Side-chain swaps in a nanobody directed at a Microviridae nonstructural protein

The target was a nonstructural protein from an unclassified member of the Microviridae, possibly a single domain of it. Its site combined strand residues, helical side chains and polar loops. All structures and binding outcomes described here were computed rather than measured.

Target sequence: MKIFTVHDSKAEAYLPPFYMKTKGEALRAFETTVKDTNSQFNKYPHDYTLVELGNFDENSAAIVTHQAPLILANASEYIH

Starting nanobody: QVQLQESGGGLVQAGGSLRLSCAGSGRTYSIYLYAWFRQAPGKEREFVSSINWFPPSIVYRDSVKGRFTIARDNAANAVYLQMNSLKPEDTAVYYCAAKSSGSNDFYWGQGTQVTVSS

The two are predicted to dock like this:
């Protein structure tokens, strides 16, 4: 499992982390939410950045983080 | 920082419906979770439902699942609780609550009374 979160630059904080099997799944969920006009990602797209934190090994329960959060996308990339 | 105001409570017969609203004001831009709690006289405040907006996730207390529906409206800075098939056991003060990024505590509304008569 990969570990993801979203950085909120106005709050200077991260949302609670979540798990998905692949980066592609996280990117798809993020894009879908950004394109929802009823979402804060749509309303304030420059403020929200999807990041990958690391991995959770389902066999050993090990959590291994990247040296730094890996930036995947900013919400503004999906707004035209 | 965030102020929450509930509305839509009242008296209803068993089997009836009510829709509660919670309007947020102030620094609402970092709210990631809205929740409803309720408290009957002489009892502890209990969780009813929550909505986490990303990844989208909705949770219900088992006793209200299938009868209550939570929804949010970001344009109105609001959250709603549709309460159907109401029972006398649902009688309580209902509180809106919210969590923001970077805060450990809930923001709370003042509450709205719901009374279900048999």
């Amino acid at each position: 499992m990969k570990i993801f979160t979203v950085h909120d630059s106005k709050a200077e904080a991260y949302l609670p982390p979540f798990y998905m099997k692949t980066k592609g799944e996280a990117l798809r969920a993020f894009e879908t939410t950004v394109k929802d006009t009823n979402s804060q990602f749509n309303k304030y797209p420059h403020d929200y950045t999807l990041v990958e934190l690391g991995n959770f090994d389902e066999n050993s329960a090990a959590i291994v983080t990247h040296q730094a959060p890996l930036i995947l996308a900013n919400a503004s990339e999906y707004i035209h | 920082q965030v102020q929450l105001q509930e509305s839509g409570g009242g008296l209803v017969q068993a089997g009836g419906s009510l829709r509660l609203s919670c309007a947020g004001s102030g620094r609402t831009y970092s709210i990631y979770l809205y929740a409803w709690f309720r408290q009957a006289p002489g009892k502890e405040r209990e969780f009813v439902s929550s909505i986490n907006w990303f990844p989208p996730s909705i949770v219900y207390r088992d006793s209200v699942k299938g009868r209550f529906t939570i929804a949010r409206d970001n344009a109105a800075n609001a959250v709603y609780l549709q309460m159907n098939s109401l029972k006398p056991e649902d009688t309580a003060v209902y509180y809106c609550a919210a969590k923001s990024s970077g805060s450990n505590d809930f923001y709370w509304g003042q509450g709205t009374q719901v009374t279900v008569s048999s």

Residues were numbered sequentially along each chain, without an antibody scheme. At the start, the binder's CDR1 lay along the target's Asp8, Lys10, Leu15 and Pro16 and reached Gln40 and Tyr48. CDR2 met a largely hydrophobic patch around the target's Phe18, Phe30 and Phe41, while the framework touched its Asn38.

(1) Y29M/F54E was expected to bind far more weakly than the starting design, and no reliable pose emerged. The binder's Tyr29 had packed against the target's Lys10, and its Phe54 against Val6, Phe18, Ala29, Phe30, Thr33 and Phe41. Burying a carboxylate in that hydrophobic pocket was probably costly, although either swap could have contributed.

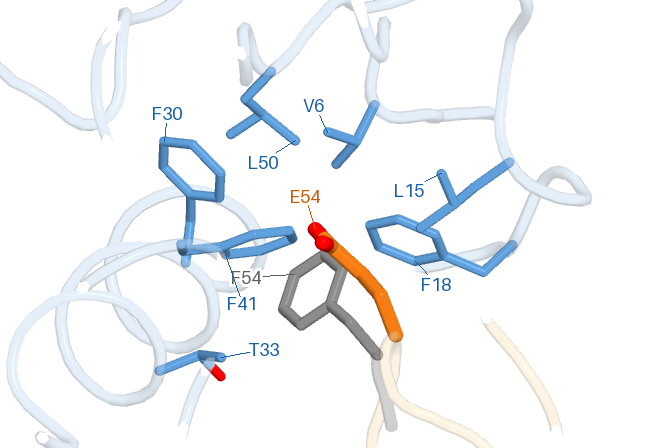
F54E laid onto the earlier pose, with the old side chain gray, the new one orange and target residues, including Val6, Phe18 and Phe30, blue. Each close-up shows one of several predicted models, with close polar atoms joined by dashes; the description keeps to bonds found in a majority of the models.

(2) For N52R/S101T, the prediction flagged a gain in affinity. In CDR3, Ser101 had only grazed the target's Asp8, Ala11, Ala13 and Leu15, whereas Thr101 packed against all four and Tyr14, suggesting that its extra methyl filled a gap. Neither residue at binder position 52 made a steady contact. Both swaps were carried forward as the running best.

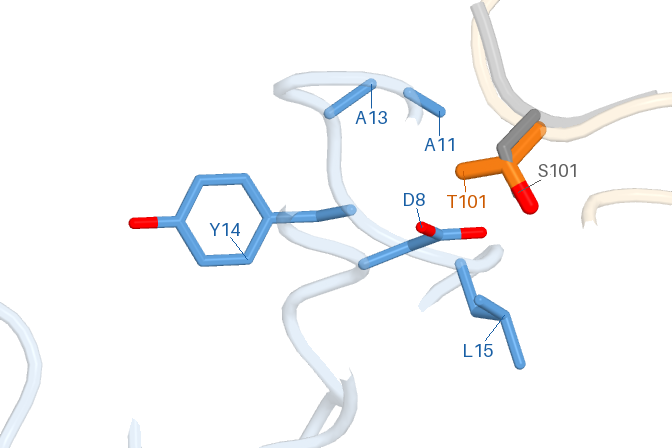
S101T beside target Asp8, Ala11, Ala13, Tyr14 and Leu15.

(3) Y29N/F54I/P55G made the modelled binder far less sticky than the running best, leaving its placement uncertain. It gave up the binder's Tyr29 ring against the target's Lys10 and Tyr44, the Phe54 ring in the pocket, and Pro55 against the target's Phe18. Glycine may also have loosened CDR2.

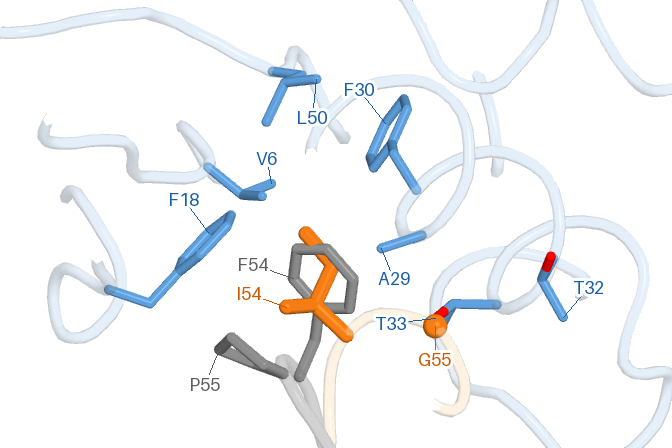
F54I/P55G near target Val6, Phe18 and Phe30.

(4) The Y29E/F54V/P55I mutant was predicted to lose much of its affinity and found no convincing pose. Valine was probably too small to span the pocket as the binder's Phe54 had, but the contacts of Tyr29 and Pro55 were disturbed at the same time.

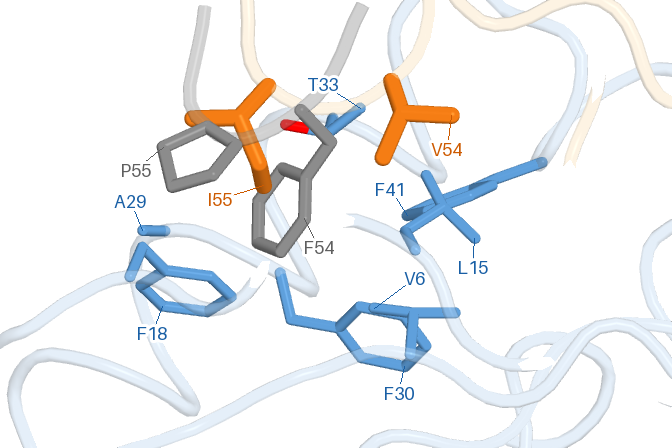
F54V/P55I near target Phe18, Phe30 and Phe41.

(5) With F54L/P55G/P56L, binding was expected to fall sharply, and no dependable complex was obtained. Leucine kept binder position 54 hydrophobic but lacked a flat aromatic face for the target's phenylalanines. Pro56 had merely brushed the target's Thr33, though removing both prolines could have reshaped the loop.

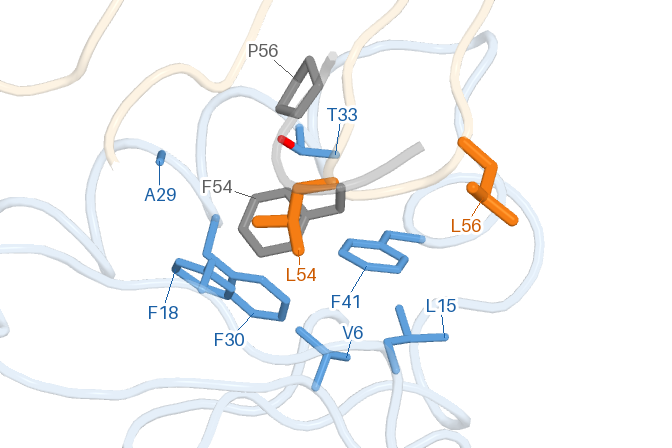
F54L/P56L near target Phe18, Thr33 and Phe41.

(6) The calculation for S30D/Y32F/P56G pointed to a large affinity loss, without a settled pose. The binder's Ser30 had hydrogen-bonded to the target's Asp8, which an aspartate would plausibly repel. Tyr32, which had rested on the target's Leu15 and Pro16, also lost its hydroxyl.

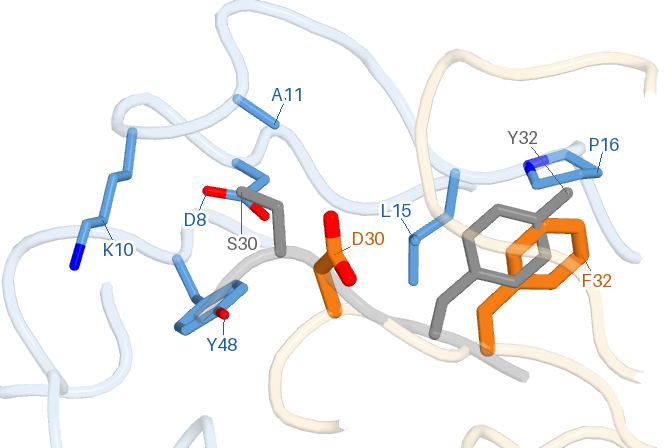
S30D/Y32F near target Asp8, Leu15 and Pro16.

(7) S30G/P55R/T101A left the binder much less adhesive in the model, which could not place it reliably. The swaps removed the hydroxyl that bonded to the target's Asp8, put a charge beside its Phe18 and trimmed the side chain lying against Ala13, Tyr14 and Leu15. Their separate costs remained unknown.

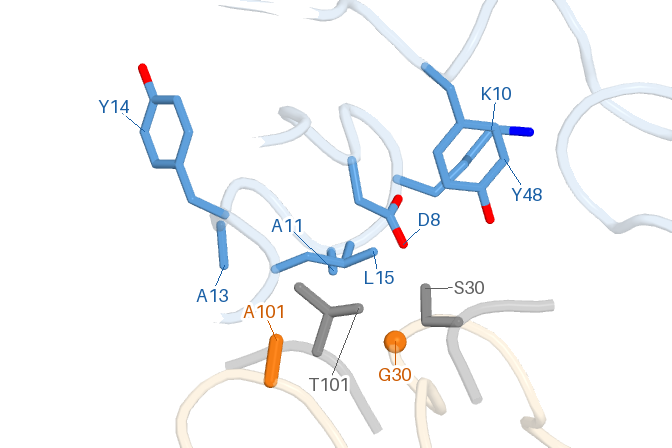
S30G/T101A laid onto the earlier pose, near target Asp8, Ala13 and Leu15.

(8) T28R/F54Y/P56I was predicted to forfeit much affinity, and its pose was unresolved. The binder's Thr28 had bonded to the target's Gln40 through backbone, an interaction that arginine could in principle keep. Tyrosine preserved the ring at position 54, but its hydroxyl may have suited the nonpolar pocket poorly.

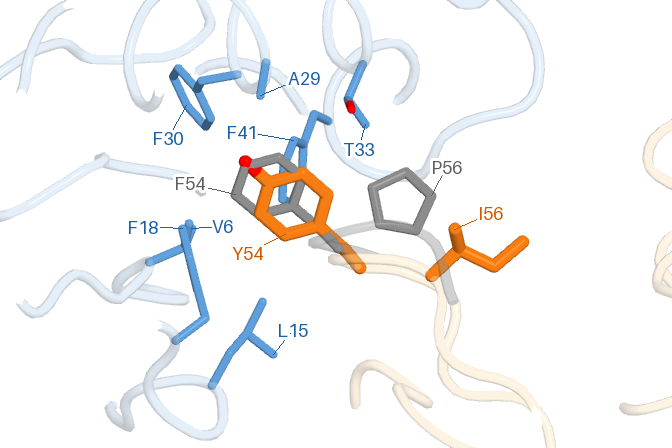
F54Y/P56I near target Val6, Phe18 and Phe30.

(9) For Y29F/Y32W/P55Y, expected binding dropped far below the running best, with no credible pose. Although all three new residues were aromatic, two were much larger than those they replaced. Crowding was possible where the binder's Tyr32 had met the target's Leu15 and Pro16, or where Pro55 had met Phe18.

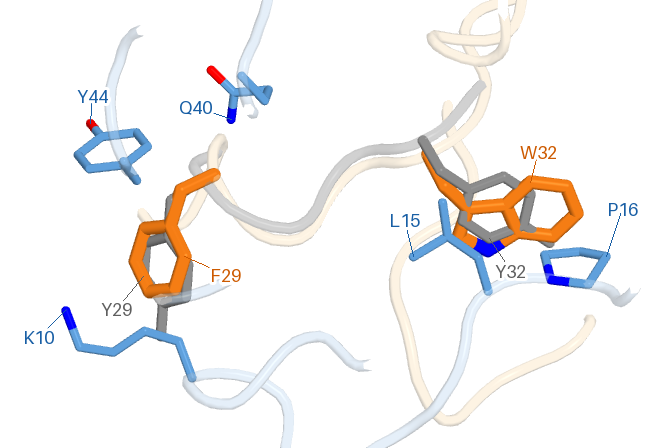
Y29F/Y32W laid onto the earlier pose, near target Lys10, Leu15, Pro16 and Tyr44.

(10) S30H/R52Q/W53F registered little change in predicted affinity. The binder's His30 kept the hydrogen bond to the target's Asp8 and added packing against Lys10 and Ala11. Phe53 retained tryptophan's contacts with the target's Ser39, Gln40 and Phe41 and added Thr33, while Gln52 had no steady partner. The binder's Tyr32 lost contact with Leu15, perhaps offsetting these additions. The running best was unchanged.

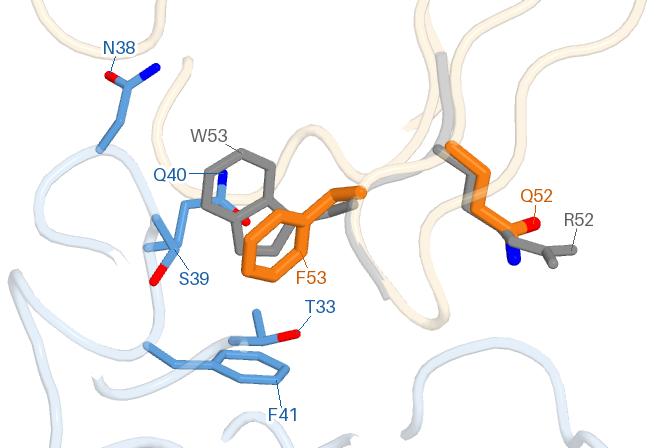
R52Q/W53F near target Thr33, Ser39, Gln40 and Phe41.

(11) S30F/F54W rendered the modelled binder far less sticky and left no trustworthy pose. Unlike serine or histidine, phenylalanine at binder position 30 could not hydrogen-bond to the target's Asp8, and tryptophan may have overfilled the pocket occupied by Phe54.

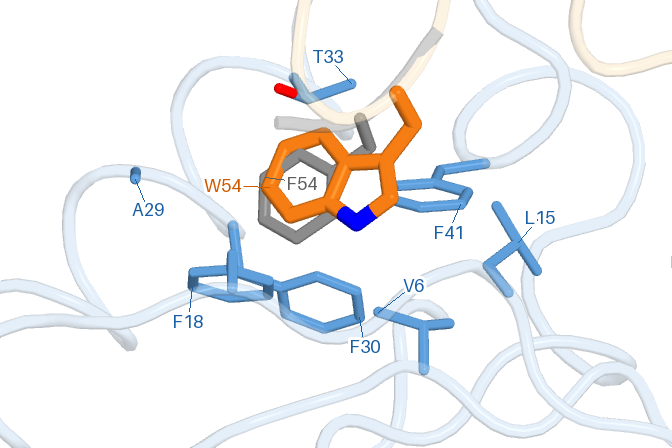
F54W near target Val6, Phe18, Phe30 and Phe41.

(12) W53Y/F54L was predicted to lose affinity heavily, again without a reliable placement. The binder's Trp53 had lain against the target's Ser39, Gln40 and Phe41. Since that position had accepted phenylalanine, leucine at 54 was the likelier cause, although tyrosine was never tested separately.

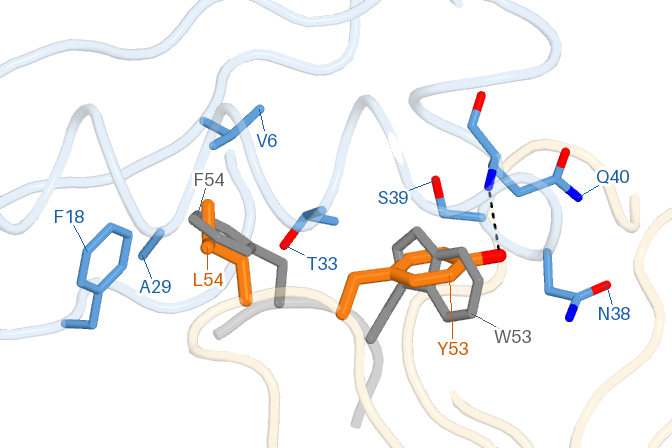
W53Y/F54L near target Phe18, Thr33, Ser39 and Gln40.

(13) With Y29Q/P56E, binding was expected to rise far above the running best. The binder's Gln29 preserved tyrosine's packing against the target's Lys10 and Tyr44 and the backbone hydrogen bonds to Gln40 and Tyr48. It also added a hydrogen bond to Asp47, for which a long, neutral amide seemed well suited. Glu56 had no steady contact, but the binder's Arg52 now packed on the target's Pro16 and bonded to its backbone, hinting at a shift in CDR2. Meanwhile, the binder's Trp53 lost the target's Ser39, and Asn74 lost its backbone bond to Asn38. Either swap might have driven the gain, and both were carried forward.

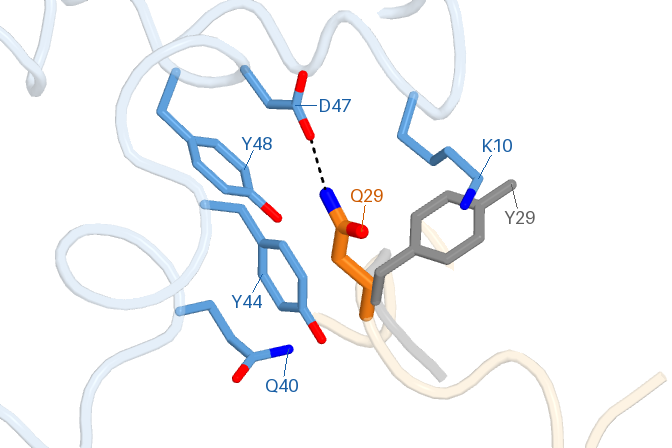
Y29Q among target Lys10, Gln40, Tyr44, Asp47 and Tyr48.

(14) The prediction for R52G/P55S/T101V flagged a severe affinity loss and gave no firm pose. Glycine removed the binder's arginine from the target's Pro16, and serine replaced the proline against Phe18. Valine matched the shape of Thr101 but offered no hydroxyl beside the target's Asp8. Any of these could have mattered.

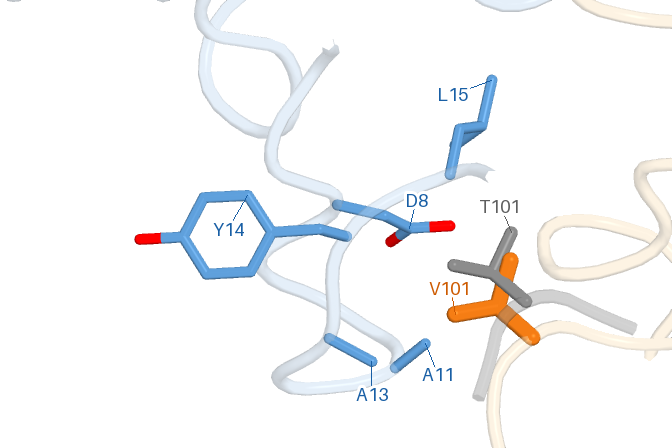
T101V laid onto the earlier pose, near target Asp8, Tyr14 and Leu15.

(15) Y32F/G102K made the binder much less adhesive by prediction. Its Phe32 still packed on the target's Leu15 and Pro16, and Lys102 lay against Ala11 and Ala13, where glycine had only skimmed Ala13. The binder's Thr101, however, lost its packing against Asp8. Lysine may have displaced CDR3, or the tyrosine hydroxyl may have mattered, but the contacts did not explain so large a drop.

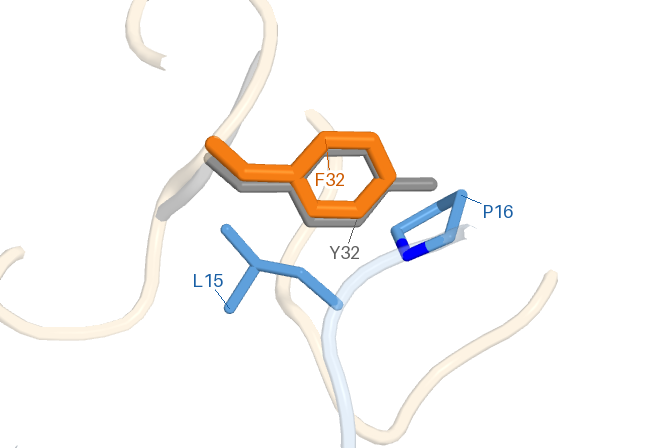
Y32F against target Leu15 and Pro16.

(16) W53F/S57T/N104K was predicted to gain affinity. The binder's Phe53 kept tryptophan's contacts with the target's Thr33, Gln40 and Phe41 and recovered Ser39, suggesting that the smaller ring sat comfortably there. Binder positions 57 and 104 made no steady contacts before or after, though indirect effects remained possible, and W53F had earlier been part of a neutral mutant. All three swaps joined the running best.

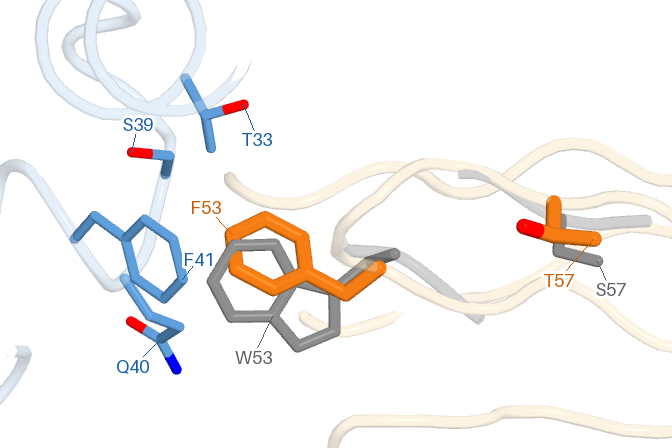
W53F/S57T near target Thr33, Ser39, Gln40 and Phe41.

(17) With T101S/G102M, binding was expected to decrease. By this stage the binder's Thr101 both hydrogen-bonded to the target's Asp8 and packed along Ala11, Ala13, Tyr14 and Leu15, whereas serine made only glancing contact. Met102 gained packing against the target's Lys10 and Ala11, apparently without compensating. The result mirrored the second mutant and supported a role for threonine's methyl, though neither comparison isolated it.

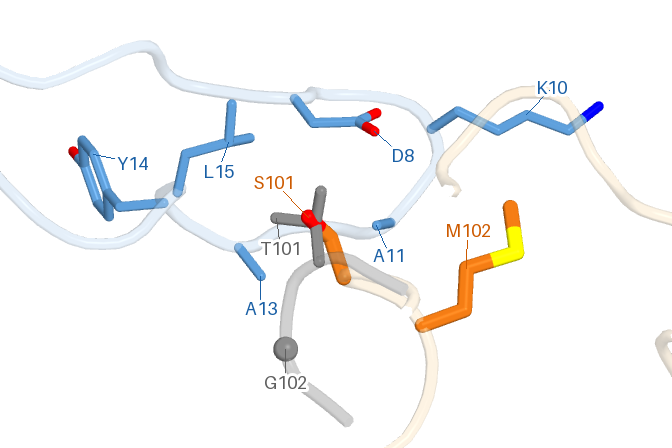
T101S/G102M near target Asp8, Lys10, Ala11 and Leu15.

The best design overall was the sixteenth mutant, which carried Y29Q/N52R/W53F/P56E/S57T/S101T/N104K. Its interface was modelled with confidence, and it was predicted to bind far better than the starting nanobody.

Final sequence: QVQLQESGGGLVQAGGSLRLSCAGSGRTQSIYLYAWFRQAPGKEREFVSSIRFFPETIVYRDSVKGRFTIARDNAANAVYLQMNSLKPEDTAVYYCAAKSTGSKDFYWGQGTQVTVSS

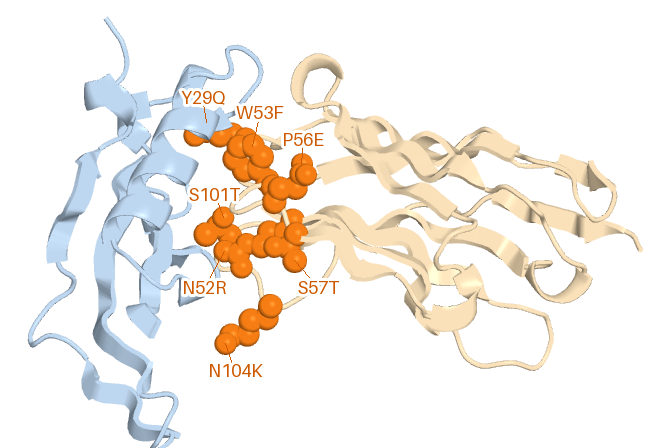
The final complex, with the target pale blue, the binder pale orange and side chains that differ from the start as orange spheres.

The predictions favored a hydrophobic CDR2 core, with binder Phe54 in the pocket lined by the target's Val6, Phe18, Phe30 and Phe41, Pro55 against Phe18, and Phe53 along Ser39 to Phe41. Around it they favored polar side chains with specific partners: Gln29 reaching the target's Asp47, Arg52 meeting the Pro16 backbone, and a hydrogen-bond donor at 30 facing Asp8. Binder Thr101 supplied both packing and another bond to Asp8, while Tyr32 covered the target's Leu15 and Pro16.

The predictions disfavored every mutant that replaced binder Phe54, Pro55, Tyr32 or Thr101, put a long side chain at Gly102, or placed aspartate, glycine or phenylalanine at 30. Because swaps always came in groups, these were warnings from recurring or chemically plausible patterns rather than demonstrated single-residue effects.